# Designing a minibinder for a PaaI family thioesterase

The target is a bacterial PaaI family thioesterase.

Target sequence: MSDKRTGPFWDMIEGRIPAPAAAQLLGWKLLDVDPEAGKIRVQFGGTEQFLNPAGTIQGGLLSAMLDDTMGPAAVAFLGGSRLVQTLELKVNFIRPGKVGLIFGEGRVLHHGRNIMFLEGTLKNPDAEIIATGTATARILPVA

Starting binder sequence: SRAMAKVLEFFRDFQRDAAELFKKVKEMDKFMIRFDVLADKFEKAARKEMAGHPEKGEVMREINRGLMALRRELRAYFEELERLAQ

Co-folded model of the target and the binder:
Amino acid sequence: MSDKRTGPFWDMIEGRIPAPAAAQLLGWKLLDVDPEAGKIRVQFGGTEQFLNPAGTIQGGLLSAMLDDTMGPAAVAFLGGSRLVQTLELKVNFIRPGKVGLIFGEGRVLHHGRNIMFLEGTLKNPDAEIIATGTATARILPVA
Amino acid sequence: SRAMAKVLEFFRDFQRDAAELFKKVKEMDKFMIRFDVLADKFEKAARKEMAGHPEKGEVMREINRGLMALRRELRAYFEELERLAQ
């Protein structure tokens, strides 16, 4: 085994520790990740509990899915042991989100010493864009 | 001239073939999402079988792990093709 992936992020992916409660609520699951490129693909489960009165997924929950797409991209890019804290999250809502699978694609745009800039996209099962987002994240000090 | 006509025919065929390749590269992301939709359905079925028929459920879980490994290799292959098409 030549896997060099160690730390809390990878422990969660491998099932050694539980996912955070918010990730569990959103049905977060890793599909693939390229830490060196700062790219990630994940999936979420949209449930009926997430629906607004119009019967589509509430925008705040789509925003949470984008945050849980971009944040893990940053954590993986940093090696899996450093946490980040979202300072700004901007979302454009393009198409309604529906009950069922929602796919997130995230990318690190820039990495400074203490700040990261991120982007993400949510897509439906037909690969149509539901929402796009950008984020600024603070790299938390090593504990 | 006949030589000129053959040259023009070559370029027309080349342009058509390149356009078809480019179209297939753009379709690959949609294919991967379709793969992930089907893989999710299979994983959910396997989890349900574990509750009622543990031995069948475990076999289905092993198949699902194989599908995810195949997914990773397909993604890598498609990313290489996408790079070459640019």
């Amino acid at each position: 085994m030549s896997d060099k992936r160690t730390g809390p992020f990878w422990d969660m992916i491998e099932g050694r520790i539980p996912a955070p409660a918010a990730a569990q609520l959103l049905g977060w699951k890793l599909l693939d990740v390229d830490p060196e490129a700062g790219k990630i693909r994940v999936q979420f489960g949209g449930t009926e509990q997430f629906l607004n009165p119009a019967g589509t997924i509430q925008g705040g929950l789509l925003s949470a899915m984008l945050d849980d797409t971009m944040g893990p991209a940053a954590v993986a890019f940093l090696g899996g042991s450093r946490l980040v804290q979202t300072l700004e999250l901007k979302v454009n809502f393009i198409r309604p989100g529906k009950v069922g699978l929602i796919f997130g694609e995230g990318r690190v745009l820039h990495h400074g010493r203490n700040i990261m800039f991120l982007e993400g996209t949510l897509k439906n099962p037909d690969a149509e864009i539901i929402a796009t987002g950008t984020a600024t994240a603070r790299i938390l000090p090593v504990a | 001239s006949r030589a000129m006509a053959k040259v023009l025919e070559f370029f027309r065929d080349f342009q058509r073939d390149a356009a078809e390749l480019f179209k297939k590269v753009k379709e690959m992301d949609k294919f991967m999402i379709r793969f992930d939709v089907l893989a999710d359905k299979f994983e959910k079925a396997a989890r349900k079988e574990m509750a009622g028929h543990p031995e069948k459920g475990e076999v289905m879980r092993e198949i699902n792990r194989g599908l995810m490994a195949l997914r990773r290799e397909l993604r890598a292959y498609f990313e290489e093709l996408e790079r070459l098409a640019q």

All structures and binding effects here are predicted by computation rather than measured in a laboratory.

## The contacts of helices 2 and 3

Problem: True or false: R71E is predicted to boost the binder's affinity for the target.

Solution: False; predicted affinity drops sharply, and the starting binder remains the parent sequence. Binder R71, in helix 3, packs against target L31 and forms a salt bridge with target D32. Glutamate puts a negative charge beside that aspartate, which may explain why the design has no reliable pose.

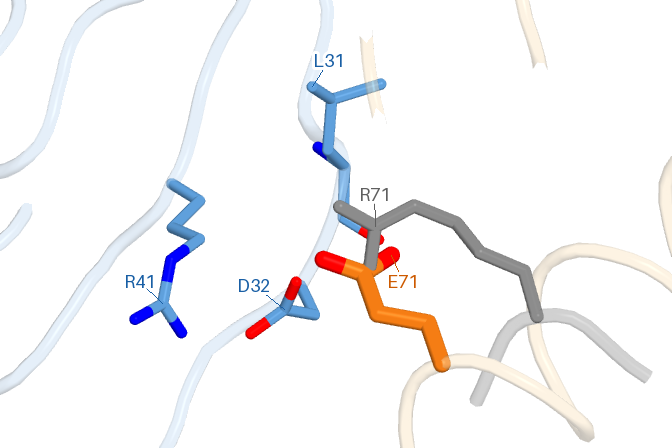
R71E laid onto the parent's pose near target L31, D32 and R41, with the old side chain gray, the new one orange and target residues blue. These views use one predicted model apiece and draw its polar contacts as dashes; the text follows the consensus of the predictions, so the two can differ.

Problem: Does pairing R12E with D29E help or hurt?

Solution: It hurts predicted binding, and neither replacement is kept. Binder R12, in helix 1, has no consistent target contact, while D29, in helix 2, pairs with target K123 near E105. Glutamate keeps that charge but adds length. The design cannot be placed confidently, and either replacement could be responsible.

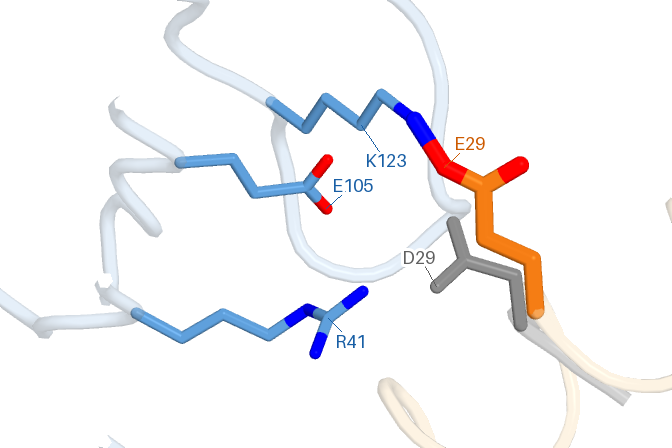
D29E with target R41, E105 and K123.

Problem: Explain how I33W with D40M changes binding.

Solution: The pair severely erodes predicted binding and is dropped. In helix 2, I33 nestles against target F103, K123, P125 and A127, while D40 hydrogen-bonds to target Q43 and touches L101. Tryptophan may be too bulky, and methionine is a poor hydrogen-bond partner. No dependable pose emerges to test either explanation.

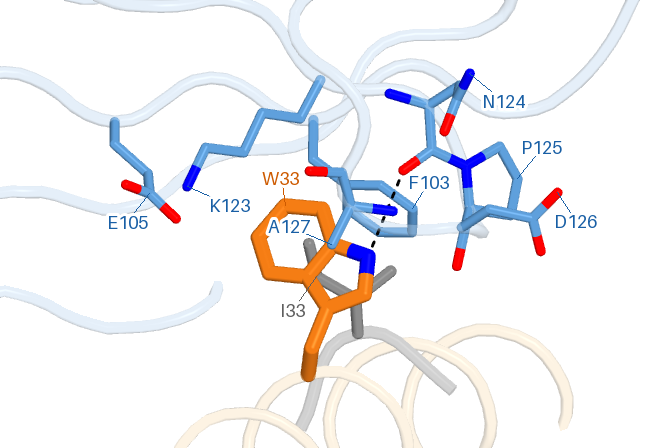
I33W with target F103, K123, P125 and A127.

## Around target L31 and the P125 loop

Problem: What effect does D36Y have on how well the binder recognises the target?

Solution: Predicted recognition improves greatly, and this design becomes the parent sequence. Like the aspartate before it, Y36 in helix 2 rests on target L31 and F103, and its ring plausibly covers these nonpolar residues better. The pose also shifts: binder M68 reaches target L30 and R71 hydrogen-bonds to the L31 backbone, while binder K30, I33 and V37 lose some packing. The gain may therefore extend beyond the ring.

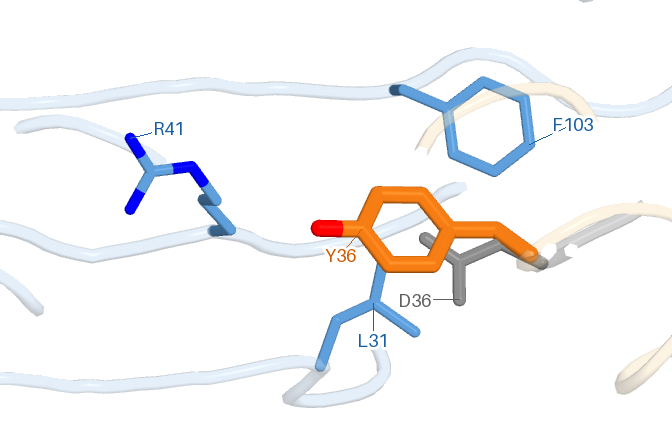
D36Y with target L31, R41 and F103.

Problem: Would the design with N64Y and R71I bind better or worse than the parent sequence?

Solution: Much worse, by prediction, so it is set aside. Position 64, in helix 3, only grazes the target with either side chain. I71 loses the arginine's packing and backbone hydrogen bond at target L31, and binder M68 leaves target L30. The short, nonpolar isoleucine is a likely cause, though it is not tested alone.

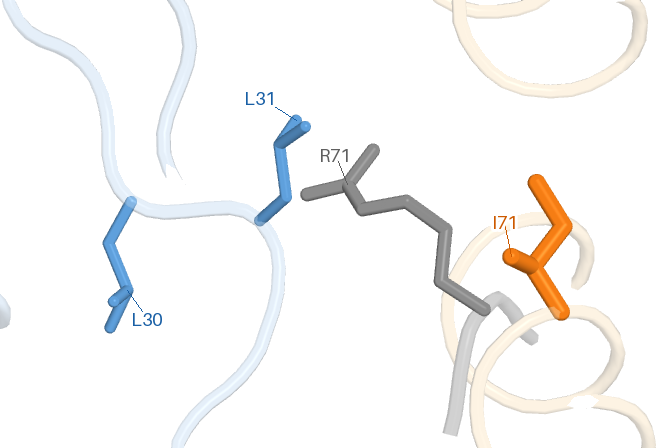
R71I with target L30 and L31.

Problem: True or false: R34F is predicted to raise affinity.

Solution: False; computed affinity falls steeply, and R34 stays. This helix 2 arginine forms a salt bridge with D126 in a target loop. Phenylalanine only brushes P125 and D126, apparently giving up a charge pair for very little packing.

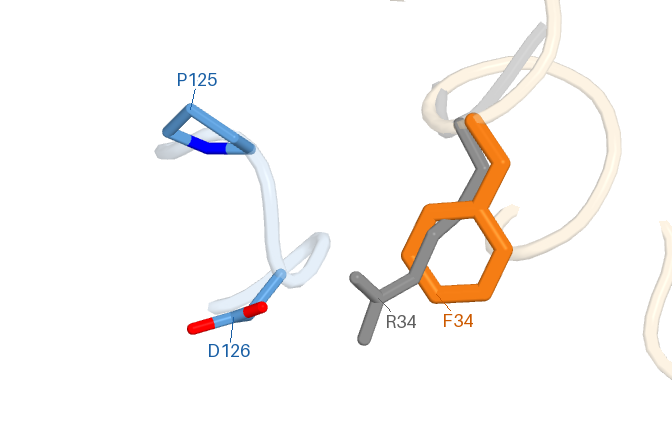
R34F with target P125 and D126.

Problem: Do I33F and R72N together help or hurt?

Solution: They hurt predicted binding badly and are discarded. F33 keeps the isoleucine's contacts and adds target K123, but binder D40 loses its hydrogen bond to target Q43. In helix 3, N72 gives up the arginine's salt bridge with target D32. Either the larger ring or the missing charge could be costly.

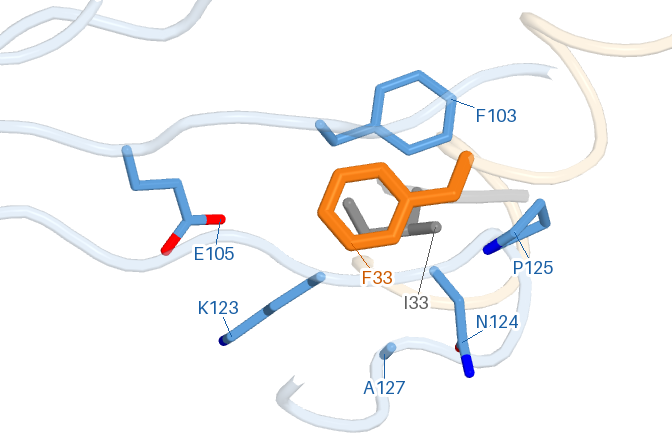
I33F with target F103, K123, P125 and A127.

## Along helix 2

Problem: Explain briefly how R47E changes binding.

Solution: It strongly erodes predicted binding, so R47 is retained. Neither side chain at this helix 2 position touches the target consistently. The pose shifts, binder M68 loses target L30, and binder D29 approaches the like-charged target E105. Local contacts do not explain why.

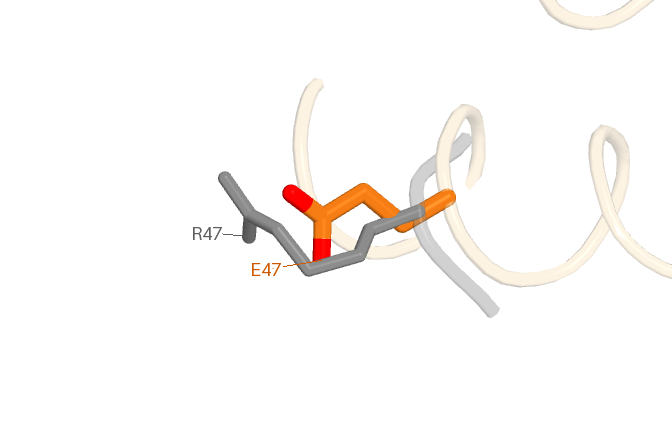
R47E, with no target residue close enough to be drawn.

Problem: How do Y36D and M68L affect recognition of the target?

Solution: Predicted recognition suffers, and the parent sequence stands. D36 still touches target L31 and F103, and L68, in helix 3, keeps methionine's contacts with L30 and L31. Binder R71 trades its bond to the L31 backbone for a salt bridge with target D32, near the like-charged R41. The two replacements' effects cannot be separated here.

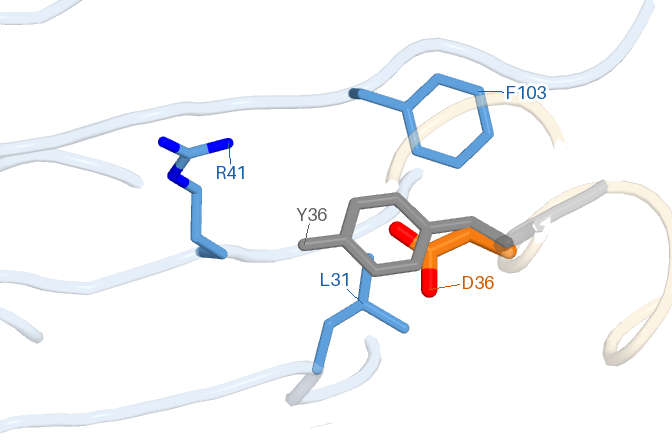
Y36D with target L31, R41 and F103.

Problem: Would the I33N design bind better or worse than the parent sequence?

Solution: It is predicted to bind far worse, and I33 stays. Isoleucine packs against target F103, P125 and A127, whereas the asparagine design finds no convincing pose. A polar amide probably suits this nonpolar patch poorly.

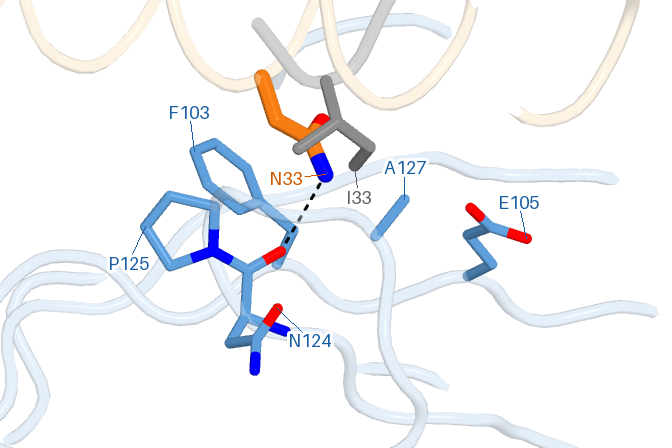
I33N with target F103, P125 and A127.

Problem: True or false: D29Q with E43D is expected to boost affinity.

Solution: False; expected affinity drops heavily, and both are rejected. Binder D29 only skims target K123 and A127 in this parent, while E43, also in helix 2, forms a salt bridge with target K29. Aspartate may be too short to reach that lysine, but with two replacements and no trustworthy pose, this is conjecture.

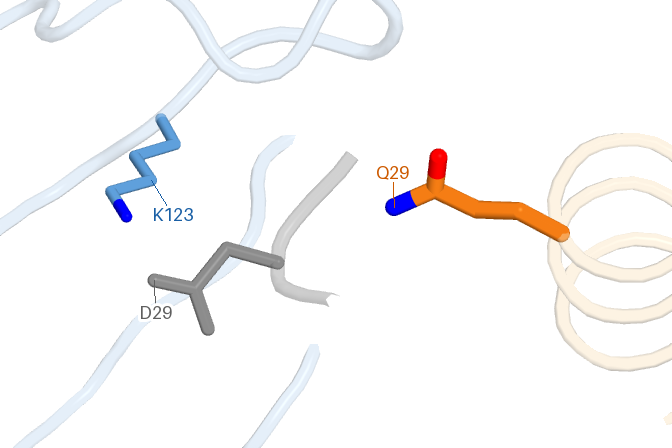
D29Q laid onto the parent's pose near target K123.

## Around the target strand from K29 to D32

Problem: Does combining E43K and R72K help or hurt?

Solution: It greatly hurts predicted binding, and neither is kept. K43 swaps the salt bridge with target K29 for a glancing contact between like charges. K72 stays positive yet loses the arginine's bridge to target D32. Both losses plausibly contribute.

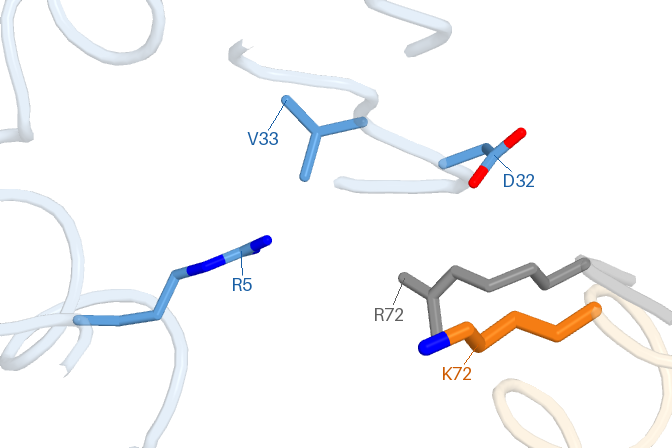
R72K with target R5, D32 and V33.

Problem: Explain how R71T changes binding.

Solution: Predicted binding erodes sharply, so R71 remains. Threonine touches target D32 but loses the packing and backbone hydrogen bond at L31. Together with the glutamate and isoleucine designs, this suggests that the position needs arginine's reach and hydrogen-bond donors.

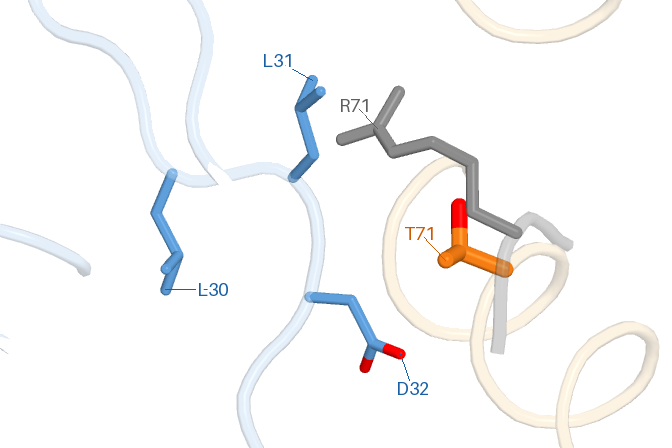
R71T with target L30, L31 and D32.

Problem: What do K30M and M68Q do to recognition of the target?

Solution: Predicted recognition suffers greatly, and the pair is dropped. In helix 2, M30 packs against target D126 and A127, where lysine made little contact. Q68, however, leaves target L30 and L31 and merely grazes I13. Losing that nonpolar packing may outweigh the new contact, though neither replacement is isolated.

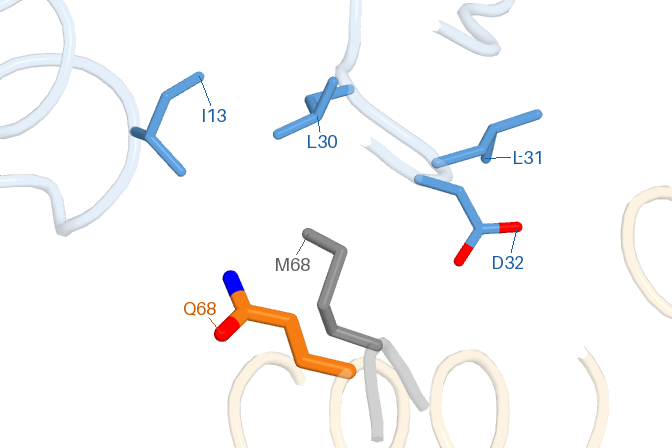
M68Q with target I13, L30, L31 and D32.

Problem: Would the E43I design bind better or worse than the parent sequence?

Solution: Far worse, according to the prediction, and E43 stays. Isoleucine hardly reaches target K29 and can form neither a salt bridge nor a side-chain hydrogen bond. That lysine seems to need a polar partner.

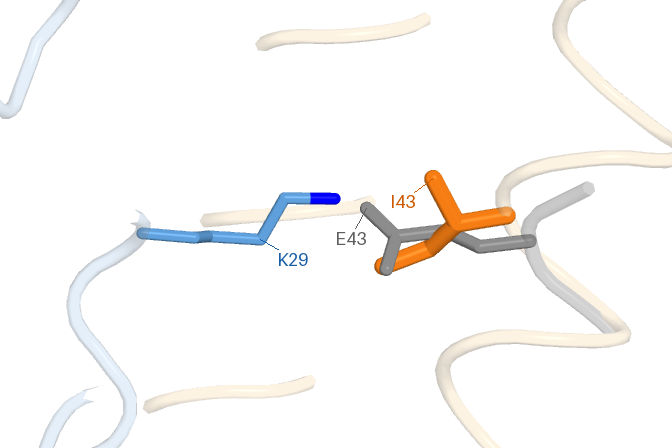
E43I with target K29.

Problem: True or false: M28K with Y36D is predicted to boost affinity.

Solution: True; predicted affinity goes up, and this design becomes the parent sequence. D36 keeps target L31 and F103 and now pairs with R41. Binder M32 packs on target R41, binder N64 hydrogen-bonds to target K29, and binder R75 moves away from the like-charged R41, although R71 loses its backbone bond.

Restoring D36 leaves M28K as the only difference from the start, so the gain over that sequence belongs to K28. Neither methionine nor lysine at this helix 2 position contacts the target steadily, which suggests an indirect effect.

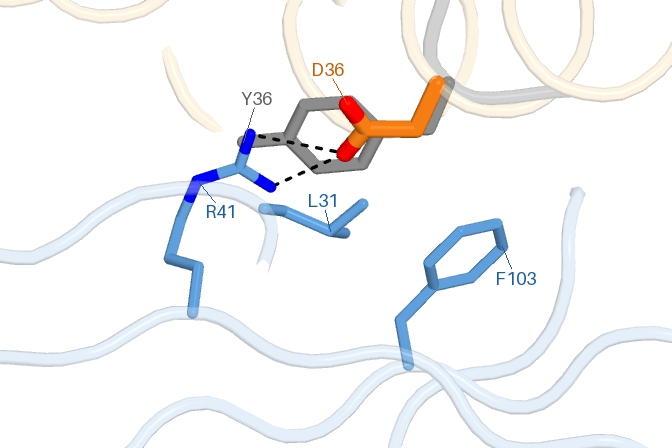
Y36D with target L31, R41 and F103.

Problem: Do D29K and M68V together help or hurt?

Solution: They hurt predicted binding severely and are not carried forward. Binder position 29 switches partners, with lysine pairing with target E105 but sitting near the like-charged K123. V68 loses target L30 and L31, perhaps because valine is too short, and binder N64 loses its hydrogen bond. Either replacement may contribute.

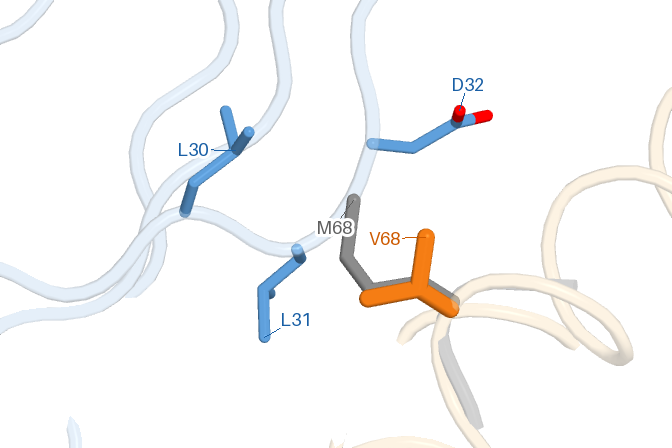
M68V with target L30, L31 and D32.

Problem: Explain briefly how E43Q with R61H changes binding.

Solution: Predicted binding is essentially unchanged, and the parent sequence stays. Binder Q43 hydrogen-bonds to target K29 in place of the salt bridge, and position 61, in helix 3, only brushes target E14 either way. Binder N64 and R71 each lose a contact. Glutamine's similar length and polar tip may preserve enough of glutamate's role.

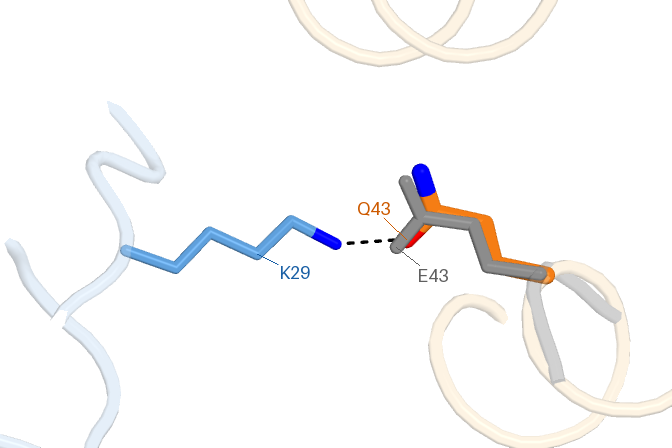
E43Q with target K29.

## What this target wants

The best design carries only M28K and is predicted to bind far better than the start, with a confidently modelled interface.

Final binder sequence: SRAMAKVLEFFRDFQRDAAELFKKVKEKDKFMIRFDVLADKFEKAARKEMAGHPEKGEVMREINRGLMALRRELRAYFEELERLAQ

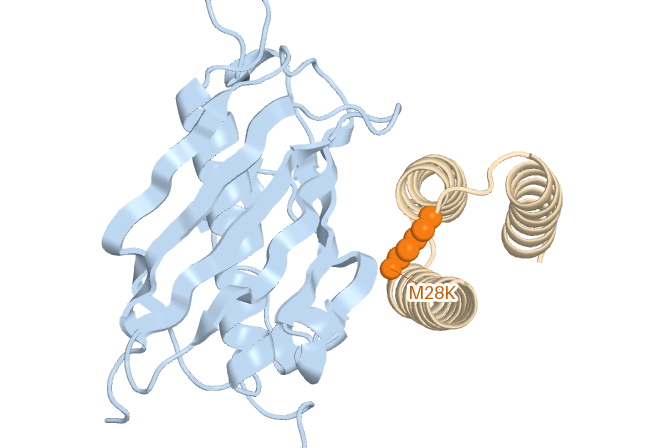
The final complex, with the target pale blue, the binder pale orange and the side chain that differs from the start shown as orange spheres.

On helix 2, the predictions favor a compact, nonpolar I33 against target F103, P125 and A127, and R34 opposite target D126. Binder D40 supplies a hydrogen bond to target Q43. Position 43 suits a long, polar partner for target K29, either glutamate or apparently glutamine. At position 36, over target L31 and F103, tyrosine is favored alongside M28, but the best combination tested is aspartate with K28.

On helix 3, the predictions favor M68 over target L30 and L31, and R71 beside L31 and D32. In the final model, binder R75 also pairs with target D32 and D34.

The predictions argue against a polar residue at binder position 33, nonpolar residues at 34 or 43, and shorter or acidic residues at 71. Bulky rings at 33, replacements at 29 or 72, and shorter or polar residues at 68 also fare poorly, though only in paired designs. Even positions without steady target contact deserve care, since the predictions favor K28 and disfavor E47.